# Reading the interface of a minibinder and a DUF2218 protein

The target is a DUF2218 domain-containing protein from Hyphomicrobiales: MPVSEARIQSEYAQRYVGQLCKHFQHKLPVEYRAGTPTATGHITFEFGSCDLVGEDEILTMRAVAETEDDLRRLEDVLARHLERFAFRDNPPIVWADAA

The starting design is a minibinder of 87 residues: NNITFEELLEELQEAFRNLAGDPDVDADQLKDLIIASVGEIQDYGPEIEEYREEIDEFFDEIREFIEENPQFSDLLEQLEELRAELN

Predicted complex (target, then binder):
């Protein structure tokens, strides 16, 4: 299955995990565990899923989908929503196919 | 935290009032403003207790807006869930 990962440098990494999870909660299946040093989330989309980890000022978003088209769609959804919350530091979001 | 808590609340109130005055506002925008506001307030830790009345007034203004605009009625329960994180 196609996999892509973004590793985002931000002092707000744990907050962004929570904010993304709370945005999709009540719309999609979401598992969210708040915490320091580590916050985690899992969001299940109709066309794929994403694991979220915020730890050590790194937000890791790992997207998985059945097709390359669905994977690019999932990347776009996640990035657009993160950008809405990340107004203070506006970190670069760069996706790379996972090895 | 480069601003005072009072300045933060003023910024949040302004952001909400700008959104509430926008005829194109939708439920996702309002939900995300609530989520963002809770996150901003949480960074101030102990000051939350000192400013409880002001924080409640801010979220009560949002609740009143939701109550006046039935297209947002599904957010009422979610607003209460989100603001409870500040307790």
């Amino acid at each position: 299955m196609p996999v892509s990962e973004a590793r985002i440098q931000s002092e707000y990494a744990q907050r962004y995990v929570g904010q993304l999870c709370k945005h999709f909660q009540h719309k999609l299946p979401v598992e969210y565990r708040a915490g320091t040093p580590t916050a985690t989330g899992h969001i299940t989309f109709e066309f794929g899923s994403c694991d979220l980890v915020g730890e050590d000022e790194i937000l890791t978003m790992r997207a998985v989908a059945e097709t390359e088209d669905d994977l690019r769609r999932l990347e776009d959804v996640l990035a657009r929503h993160l950008e809405r919350f990340a107004f203070r530091d506006n970190p670069p979001i760069v996706w790379a196919d996972a090895a | 935290n480069n601003i005072t808590f009072e300045e933060l609340l003023e910024e949040l109130q302004e952001a909400f009032r700008n959104l509430a005055g926008d005829p194109d506002v939708d439920a996702d925008q309002l939900k995300d403003l609530i989520i963002a506001s809770v996150g901003e307030i949480q960074d101030y830790g102990p000051e939350i207790e000192e400013y409880r009345e002001e924080i409640d007034e801010f979220f009560d203004e949002i609740r009143e807006f939701i109550e006046e605009n039935p297209q947002f009625s599904d957010l009422l329960e979610q607003l209460e869930e989100l603001r409870a994180e500040l307790n």

The target's site is mostly helical and rich in positive charge. Arg15, Lys22, Lys27, Arg84 and Arg88 lie among the rings of His23, His26, His81, Phe85 and Phe87. The binder meets this surface mainly with helices 2 and 4. All structures and changes in binding here come from computation rather than measurement.

Each step edits the running best, initially the starting design, and edits carry forward only when predicted binding improves.

## Helix 2 and its neighbours

Binder Ala15, in helix 1, has no steady target contact. How does Ala15→Leu alter recognition of the target?

Predicted recognition is about the same, so the edit is not kept. Leucine reaches target Phe87, but the added nonpolar contact brings no clear benefit here.

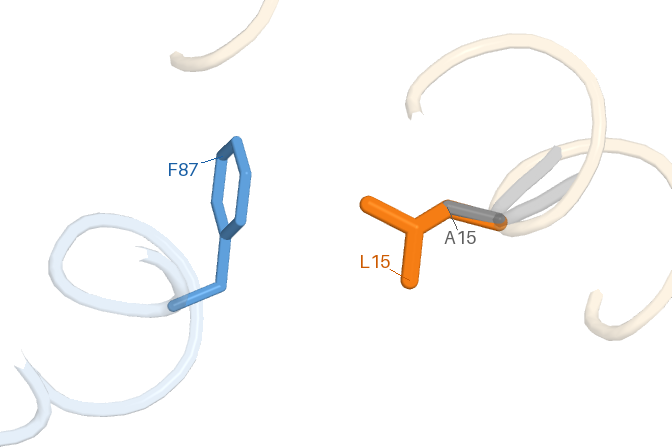
Ala15→Leu near target Phe87, with the old binder laid onto the new pose; old side chains are gray, new ones orange and target residues blue. These views use one predicted model apiece and draw its polar contacts as dashes; the text follows the consensus of the predictions, so the two can differ.

Binder Lys31 rests against target His23 and hydrogen-bonds to the backbone of His23 and Gln25, while binder Tyr51 makes no lasting contact. Should Lys31→Leu + Tyr51→Ile bind worse than the running best?

No, it is predicted to bind better, and both edits carry forward. Leu31 still lies against target His23, and binder Ile51 stays out of contact. A nonpolar side chain may suit that ring better than a lysine near target Lys27, though this step cannot separate the edits.

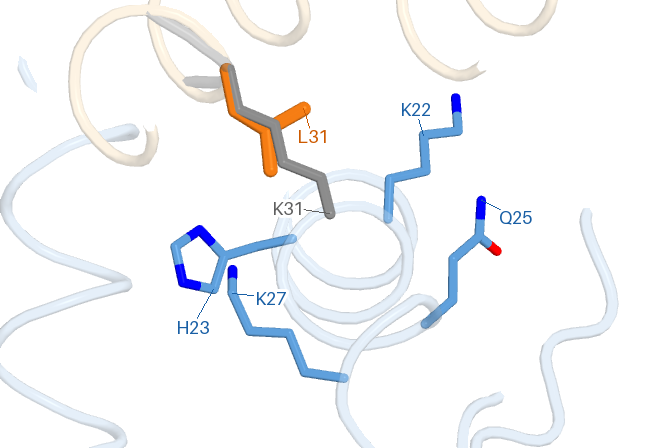
Lys31→Leu beside target Lys22, His23, Gln25 and Lys27.

Binder Leu31 touches target His23, and the backbone of binder Gly39 hydrogen-bonds to target Arg15. With Leu31→Phe + Gly39→Leu, would the binder hold on more firmly?

No, the modelled hold is far weaker. Phe31 contacts target His23 and His26, and Leu39 contacts target Gly18, Gln19 and Lys22. However, binder Glu40 loses its salt bridge to target Arg15, and binder Glu81 its hydrogen bond to target His26. The extra bulk may displace these polar pairs.

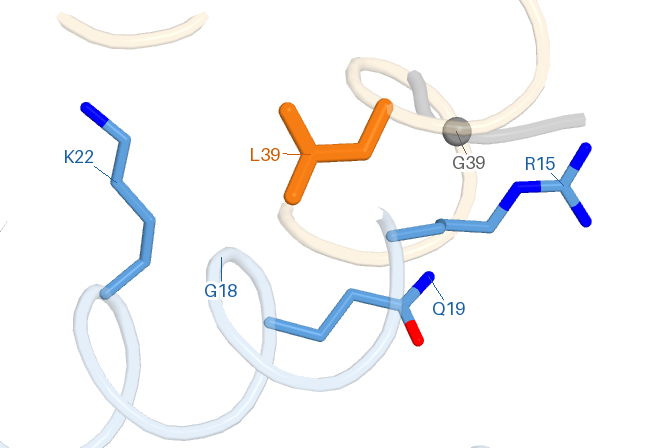
Gly39→Leu among target Arg15, Gly18, Gln19 and Lys22.

Binder Asp43, in helix 2, forms a salt bridge with target Arg15. What happens to binding with Asp43→Gly?

Predicted binding increases, and this becomes the running best. Glycine only grazes target Arg15, so the contacts do not explain the gain. Perhaps the aspartate is dispensable because binder Glu40 already pairs with that arginine.

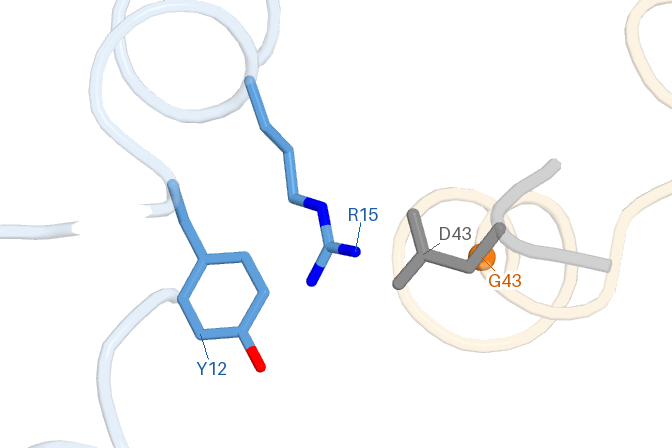
Asp43→Gly near target Tyr12 and Arg15.

## The amino terminus and helix 4

Binder Asn1 brushes target Tyr12 and Arg88, while binder Phe5 has no steady contact. Does Asn1→Ser + Phe5→Leu leave binding better or worse?

Worse, by prediction. Ser1 brushes only target Arg88, and Leu5 gains no contact. Hydrogen bonds from binder Asp32 to target His81 and from the binder's Ile35 backbone to target Gln19 disappear, suggesting an indirect effect on helix 2.

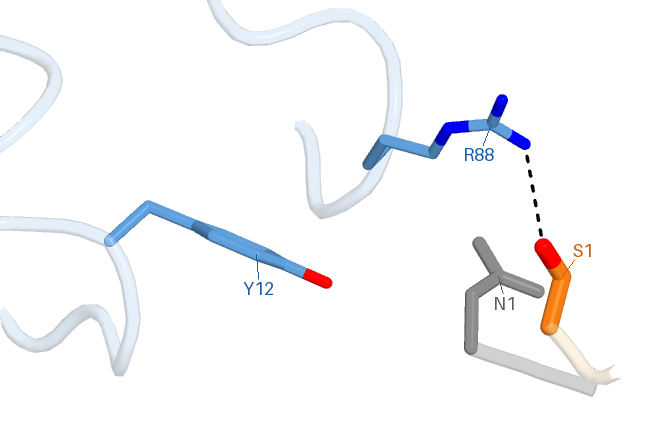
Asn1→Ser with target Tyr12 and Arg88.

Binder Tyr44, like Phe5, lacks a steady target contact. How does Asn1→Ser + Phe5→Leu + Tyr44→Phe alter recognition?

Computed recognition worsens. Ser1 now grazes target Tyr12, Phe44 finds no partner, and binder Asp32 again loses its bond to target His81. The third edit does not rescue the other two.

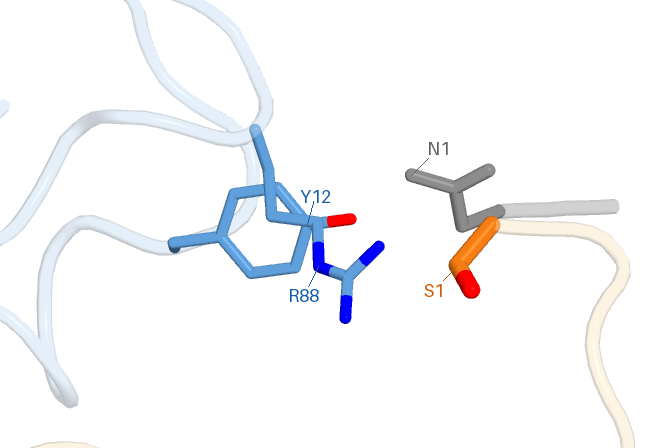
Asn1→Ser in the triple variant, near target Tyr12 and Arg88.

Binder Leu82, in helix 4, lightly touches target Lys22. Should Leu82→Arg bind worse than the running best?

Yes, it is predicted to bind far worse. The arginine lies against target Lys22, bringing positive charges together, and repulsion is the likely cost.

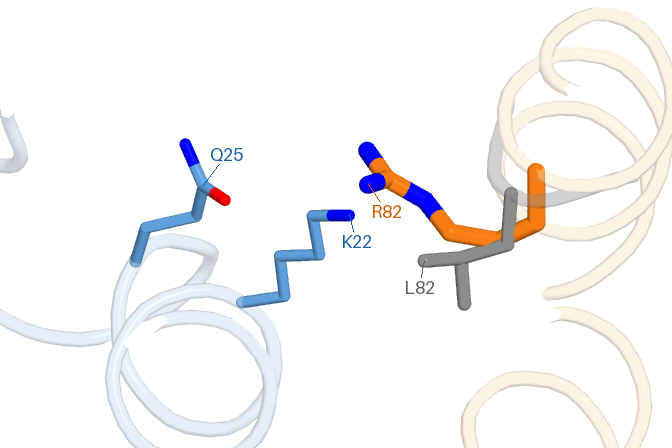
Leu82→Arg beside target Lys22 and Gln25.

Binder Leu31 contacts target His23, while binder Leu82 grazes target Lys22 and binder Glu85 forms a salt bridge with it. Would Leu31→Thr + Leu82→Trp + Glu85→Gln grip more firmly?

No, the predicted grip is far weaker, and no reliable bound arrangement emerges. Reduced nonpolar surface at binder position 31, crowding at 82 or the lost charge at 85 could each contribute.

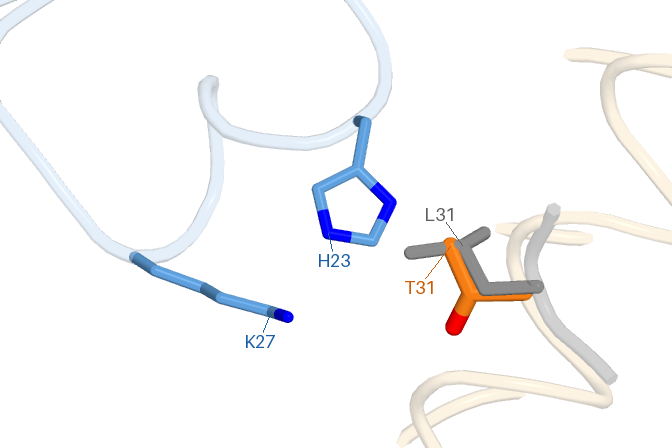
Leu31→Thr with target His23 and Lys27.

Binder Leu8 skims target Arg88, and binder Glu81 hydrogen-bonds to target His26. What happens to binding with Leu8→Phe + Glu81→Arg?

Computed binding drops sharply. Neither new residue keeps a steady contact, and binder Asp32 loses some of its hold on target His81 and Arg84. Replacing an acid with a base plausibly hurts near this positive site, but Phe8 may share the blame.

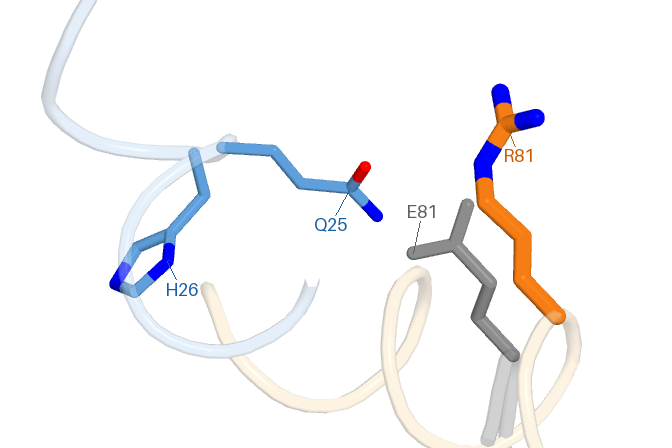
Glu81→Arg near target Gln25 and His26.

## Around target Arg84, Phe87 and Arg88

Binder Glu11 pairs with target Arg88, and binder Glu40 with target Arg15 and Arg88. Binder Asp32 pairs with target Arg84 and hydrogen-bonds to His23 and His81. Is binding better or worse with Glu11→Arg + Asp32→Glu + Glu40→Met?

It is predicted to be far worse, and the binder cannot be placed with confidence. One charge is reversed, one moved and one removed, which probably spoils the match to the target's arginines.

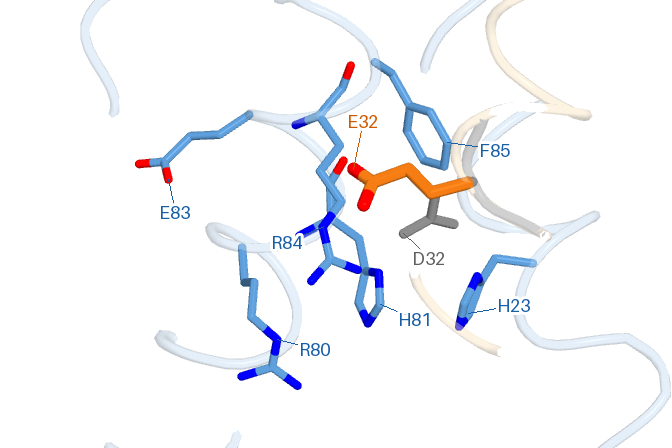
Asp32→Glu laid onto the earlier design's pose, with target His23, Arg80, His81, Glu83, Arg84 and Phe85.

Binder Ile3 just reaches target Arg88, and binder Ala36 lightly touches target Gln19, Arg84, Phe85 and Phe87. How does Ile3→Tyr + Ala36→Phe change recognition?

Modelled recognition worsens greatly. Tyr3 remains marginal, while Phe36 meets target Phe87 and binder Glu40 loses contact with that ring. Binder Asp32 and Ile35 also lose hydrogen bonds. Position 36 may be too enclosed for a ring, although that edit is not tested alone.

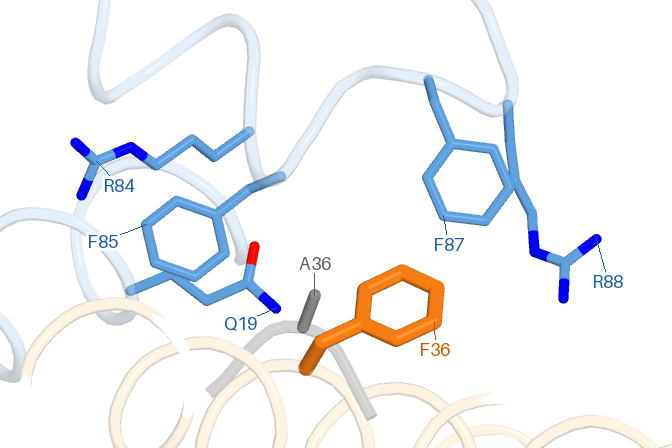
Ala36→Phe among target Gln19, Arg84, Phe85, Phe87 and Arg88.

## The flanks of the interface

Binder Phe5 sits in helix 1 without a steady target partner. Should Phe5→Leu alone bind worse than the running best?

Yes, it is expected to bind worse. Leu5 makes no steady contact either, yet the hydrogen bonds to target His81 and Gln19 vanish. The phenylalanine may support the binder's own fold, and its loss could account for both earlier results involving this edit.

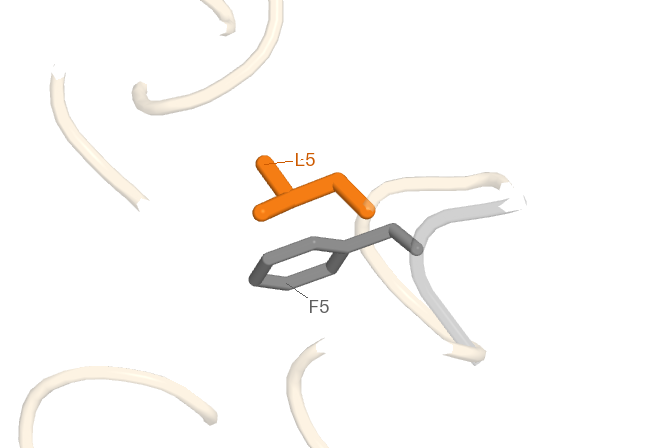
Phe5→Leu, with no target residue close enough to draw.

Binder Leu82 makes only glancing contact with target Lys22. Would Leu82→Phe hold the target more firmly?

No, the predicted hold is about as firm, so leucine stays. The ring rests against target Lys22, and binder Glu81 gains a hydrogen bond to target Gln25. This tolerance suggests that arginine's problem here is charge more than size.

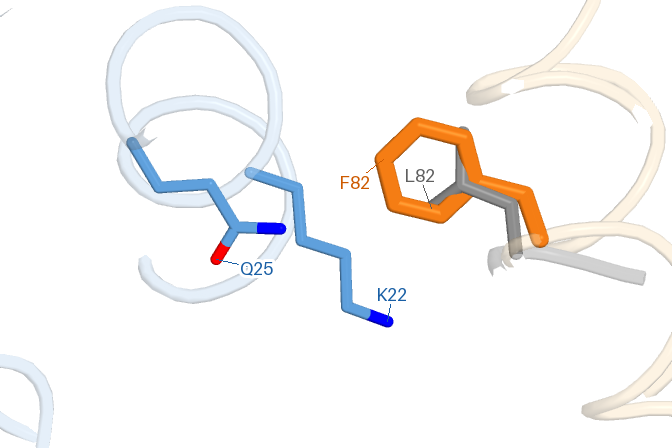
Leu82→Phe beside target Lys22 and Gln25.

Binder Gly39 bonds to target Arg15 through its backbone. What happens to binding with Gly39→Tyr?

Predicted binding stays put, and glycine remains. Tyrosine spreads across target Arg15, Gly18, Gln19 and Lys22, perhaps offsetting lost hydrogen bonds to target His81 and Gln19. Bulk at this position is therefore not necessarily behind the earlier result with Leu31→Phe + Gly39→Leu.

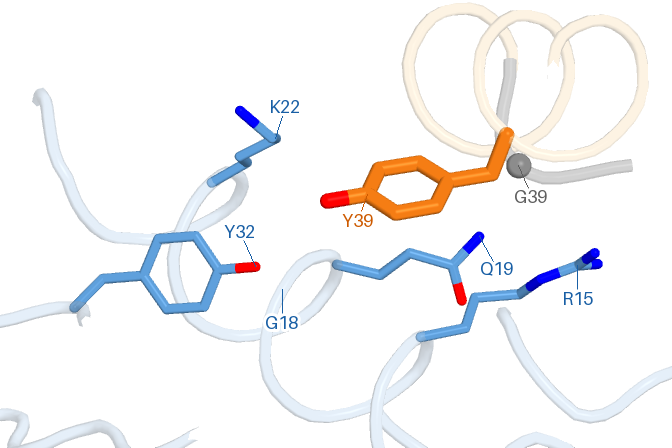
Gly39→Tyr with target Arg15, Gly18, Gln19, Lys22 and Tyr32.

Binder Gln13 and Ala15, in helix 1, and Pro46, in a loop, have no steady target contacts. Does Gln13→Arg + Ala15→Leu + Pro46→Gly leave binding better or worse?

Better, in the prediction, and all three edits join the running best. Only Leu15 makes steady contact, against target Phe87. Since that edit alone is neutral in the starting design, the gain may depend on its companions or on the edits kept since.

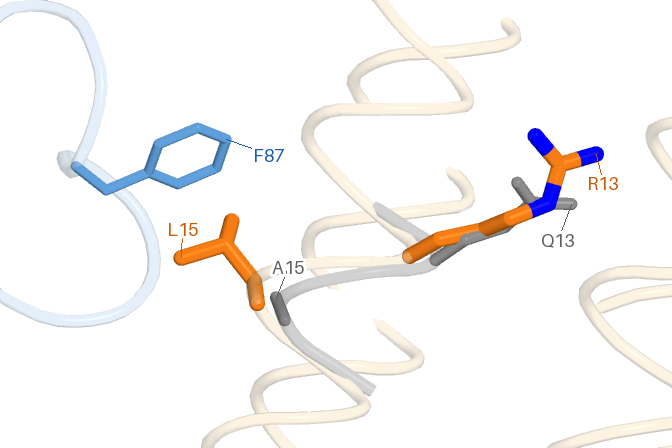
Ala15→Leu and Gln13→Arg, with target Phe87.

Binder Gln78 leans on target His26, and binder Leu82 grazes target Lys22. How does Gln78→Arg + Leu82→Arg alter recognition?

Predicted recognition worsens. The binder sits differently, and neither arginine has a steady contact. Added positive charge on helix 4 may disfavor the original placement.

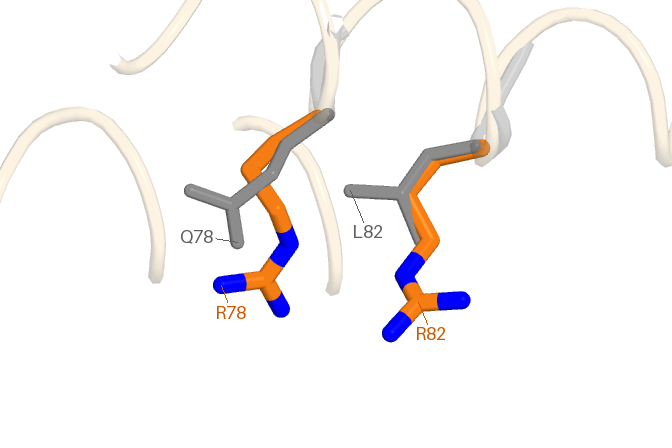
Gln78→Arg + Leu82→Arg, with the old binder laid onto the new pose and no target residue near enough to draw.

## The contact face of helix 2

Binder Leu31 lies against target His23. Should Leu31→Lys, which restores the starting residue, bind worse than the running best?

Yes, computed binding is far worse, with no dependable bound structure. This isolated reversal supports leucine's role in the earlier paired gain. Lysine probably brings unwelcome charge near target Lys22 and Lys27.

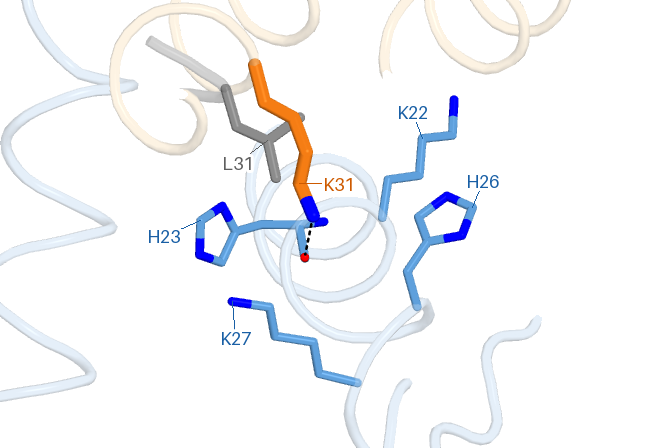
Leu31→Lys with target Lys22, His23, His26 and Lys27.

Binder Gln29 brushes target Arg84, binder Glu40 bridges target Arg15 and Arg88, and binder Glu85 pairs with target Lys22. Would Gln29→Asn + Glu40→Asp + Glu85→Gln hold on more firmly?

No, the expected hold is much weaker, and the binder's placement is uncertain. Aspartate may be too short to span both arginines, and glutamine cannot form a salt bridge, but the effects are not separated.

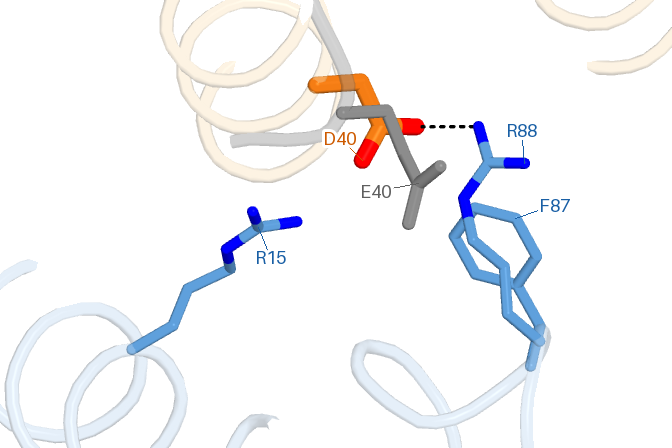
Glu40→Asp with target Arg15, Phe87 and Arg88.

Besides its salt bridges, binder Glu40 presses against target Phe87. What happens to binding with Glu40→Leu alone?

Predicted binding falls steeply. Leucine touches target Phe87 and Arg88 but forms no salt bridge, and hydrogen bonds to target His81 and Gln19 are lost elsewhere. Nonpolar contact apparently cannot replace the charge.

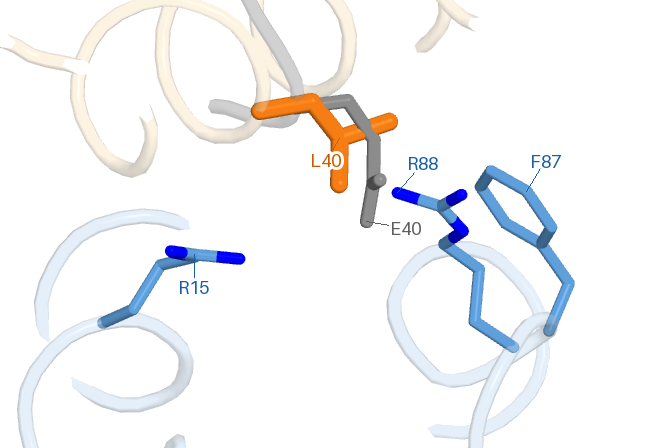
Glu40→Leu beside target Arg15, Phe87 and Arg88.

## The whole interface

The overall best design carries Gln13→Arg + Ala15→Leu + Lys31→Leu + Asp43→Gly + Pro46→Gly + Tyr51→Ile. It is predicted to bind far better than the start, with a confidently modelled interface.

Its sequence is: NNITFEELLEELRELFRNLAGDPDVDADQLLDLIIASVGEIQGYGGEIEEIREEIDEFFDEIREFIEENPQFSDLLEQLEELRAELN

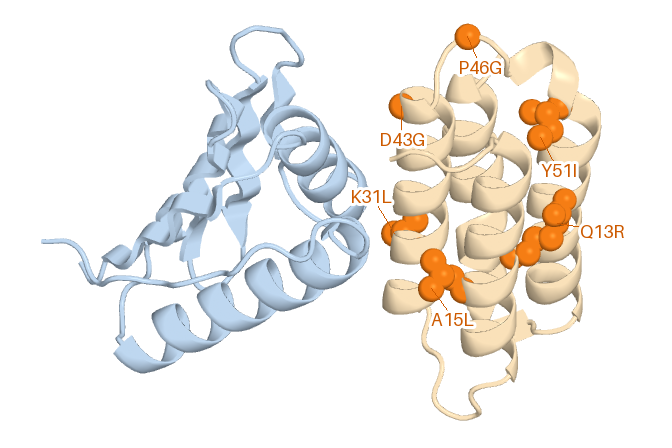
The final complex, with the target pale blue, the binder pale orange and side chains that differ from the start as orange spheres.

The predictions favor acidic binder residues facing the target's positive charges. The clearest case is binder Glu40, between target Arg15 and Arg88. The best design also pairs binder Glu11, Asp28, Asp32 and Glu85 with target Arg88, Lys27, Arg84 and Lys22, respectively, though none of these is edited alone. Binder Asp32 and Glu81 supply hydrogen bonds to the target's histidines.

Against the target's rings, the predictions favor modest nonpolar side chains, notably binder Leu31 on target His23. Binder Ile35 and Ala36 cover target Phe85, and binder Leu15 meets target Phe87. Elsewhere in the binder, glycine is preferred to aspartate at 43, Phe5 is worth keeping, and positions 39 and 82 tolerate an aromatic ring without clear gain.

The predictions argue against positive charge at binder positions 31 and 82 and against losing the acid at 40. Less certainly, because the evidence comes from combined edits, they also discourage bulk at 36, arginine at 81 and removing the charge at 85.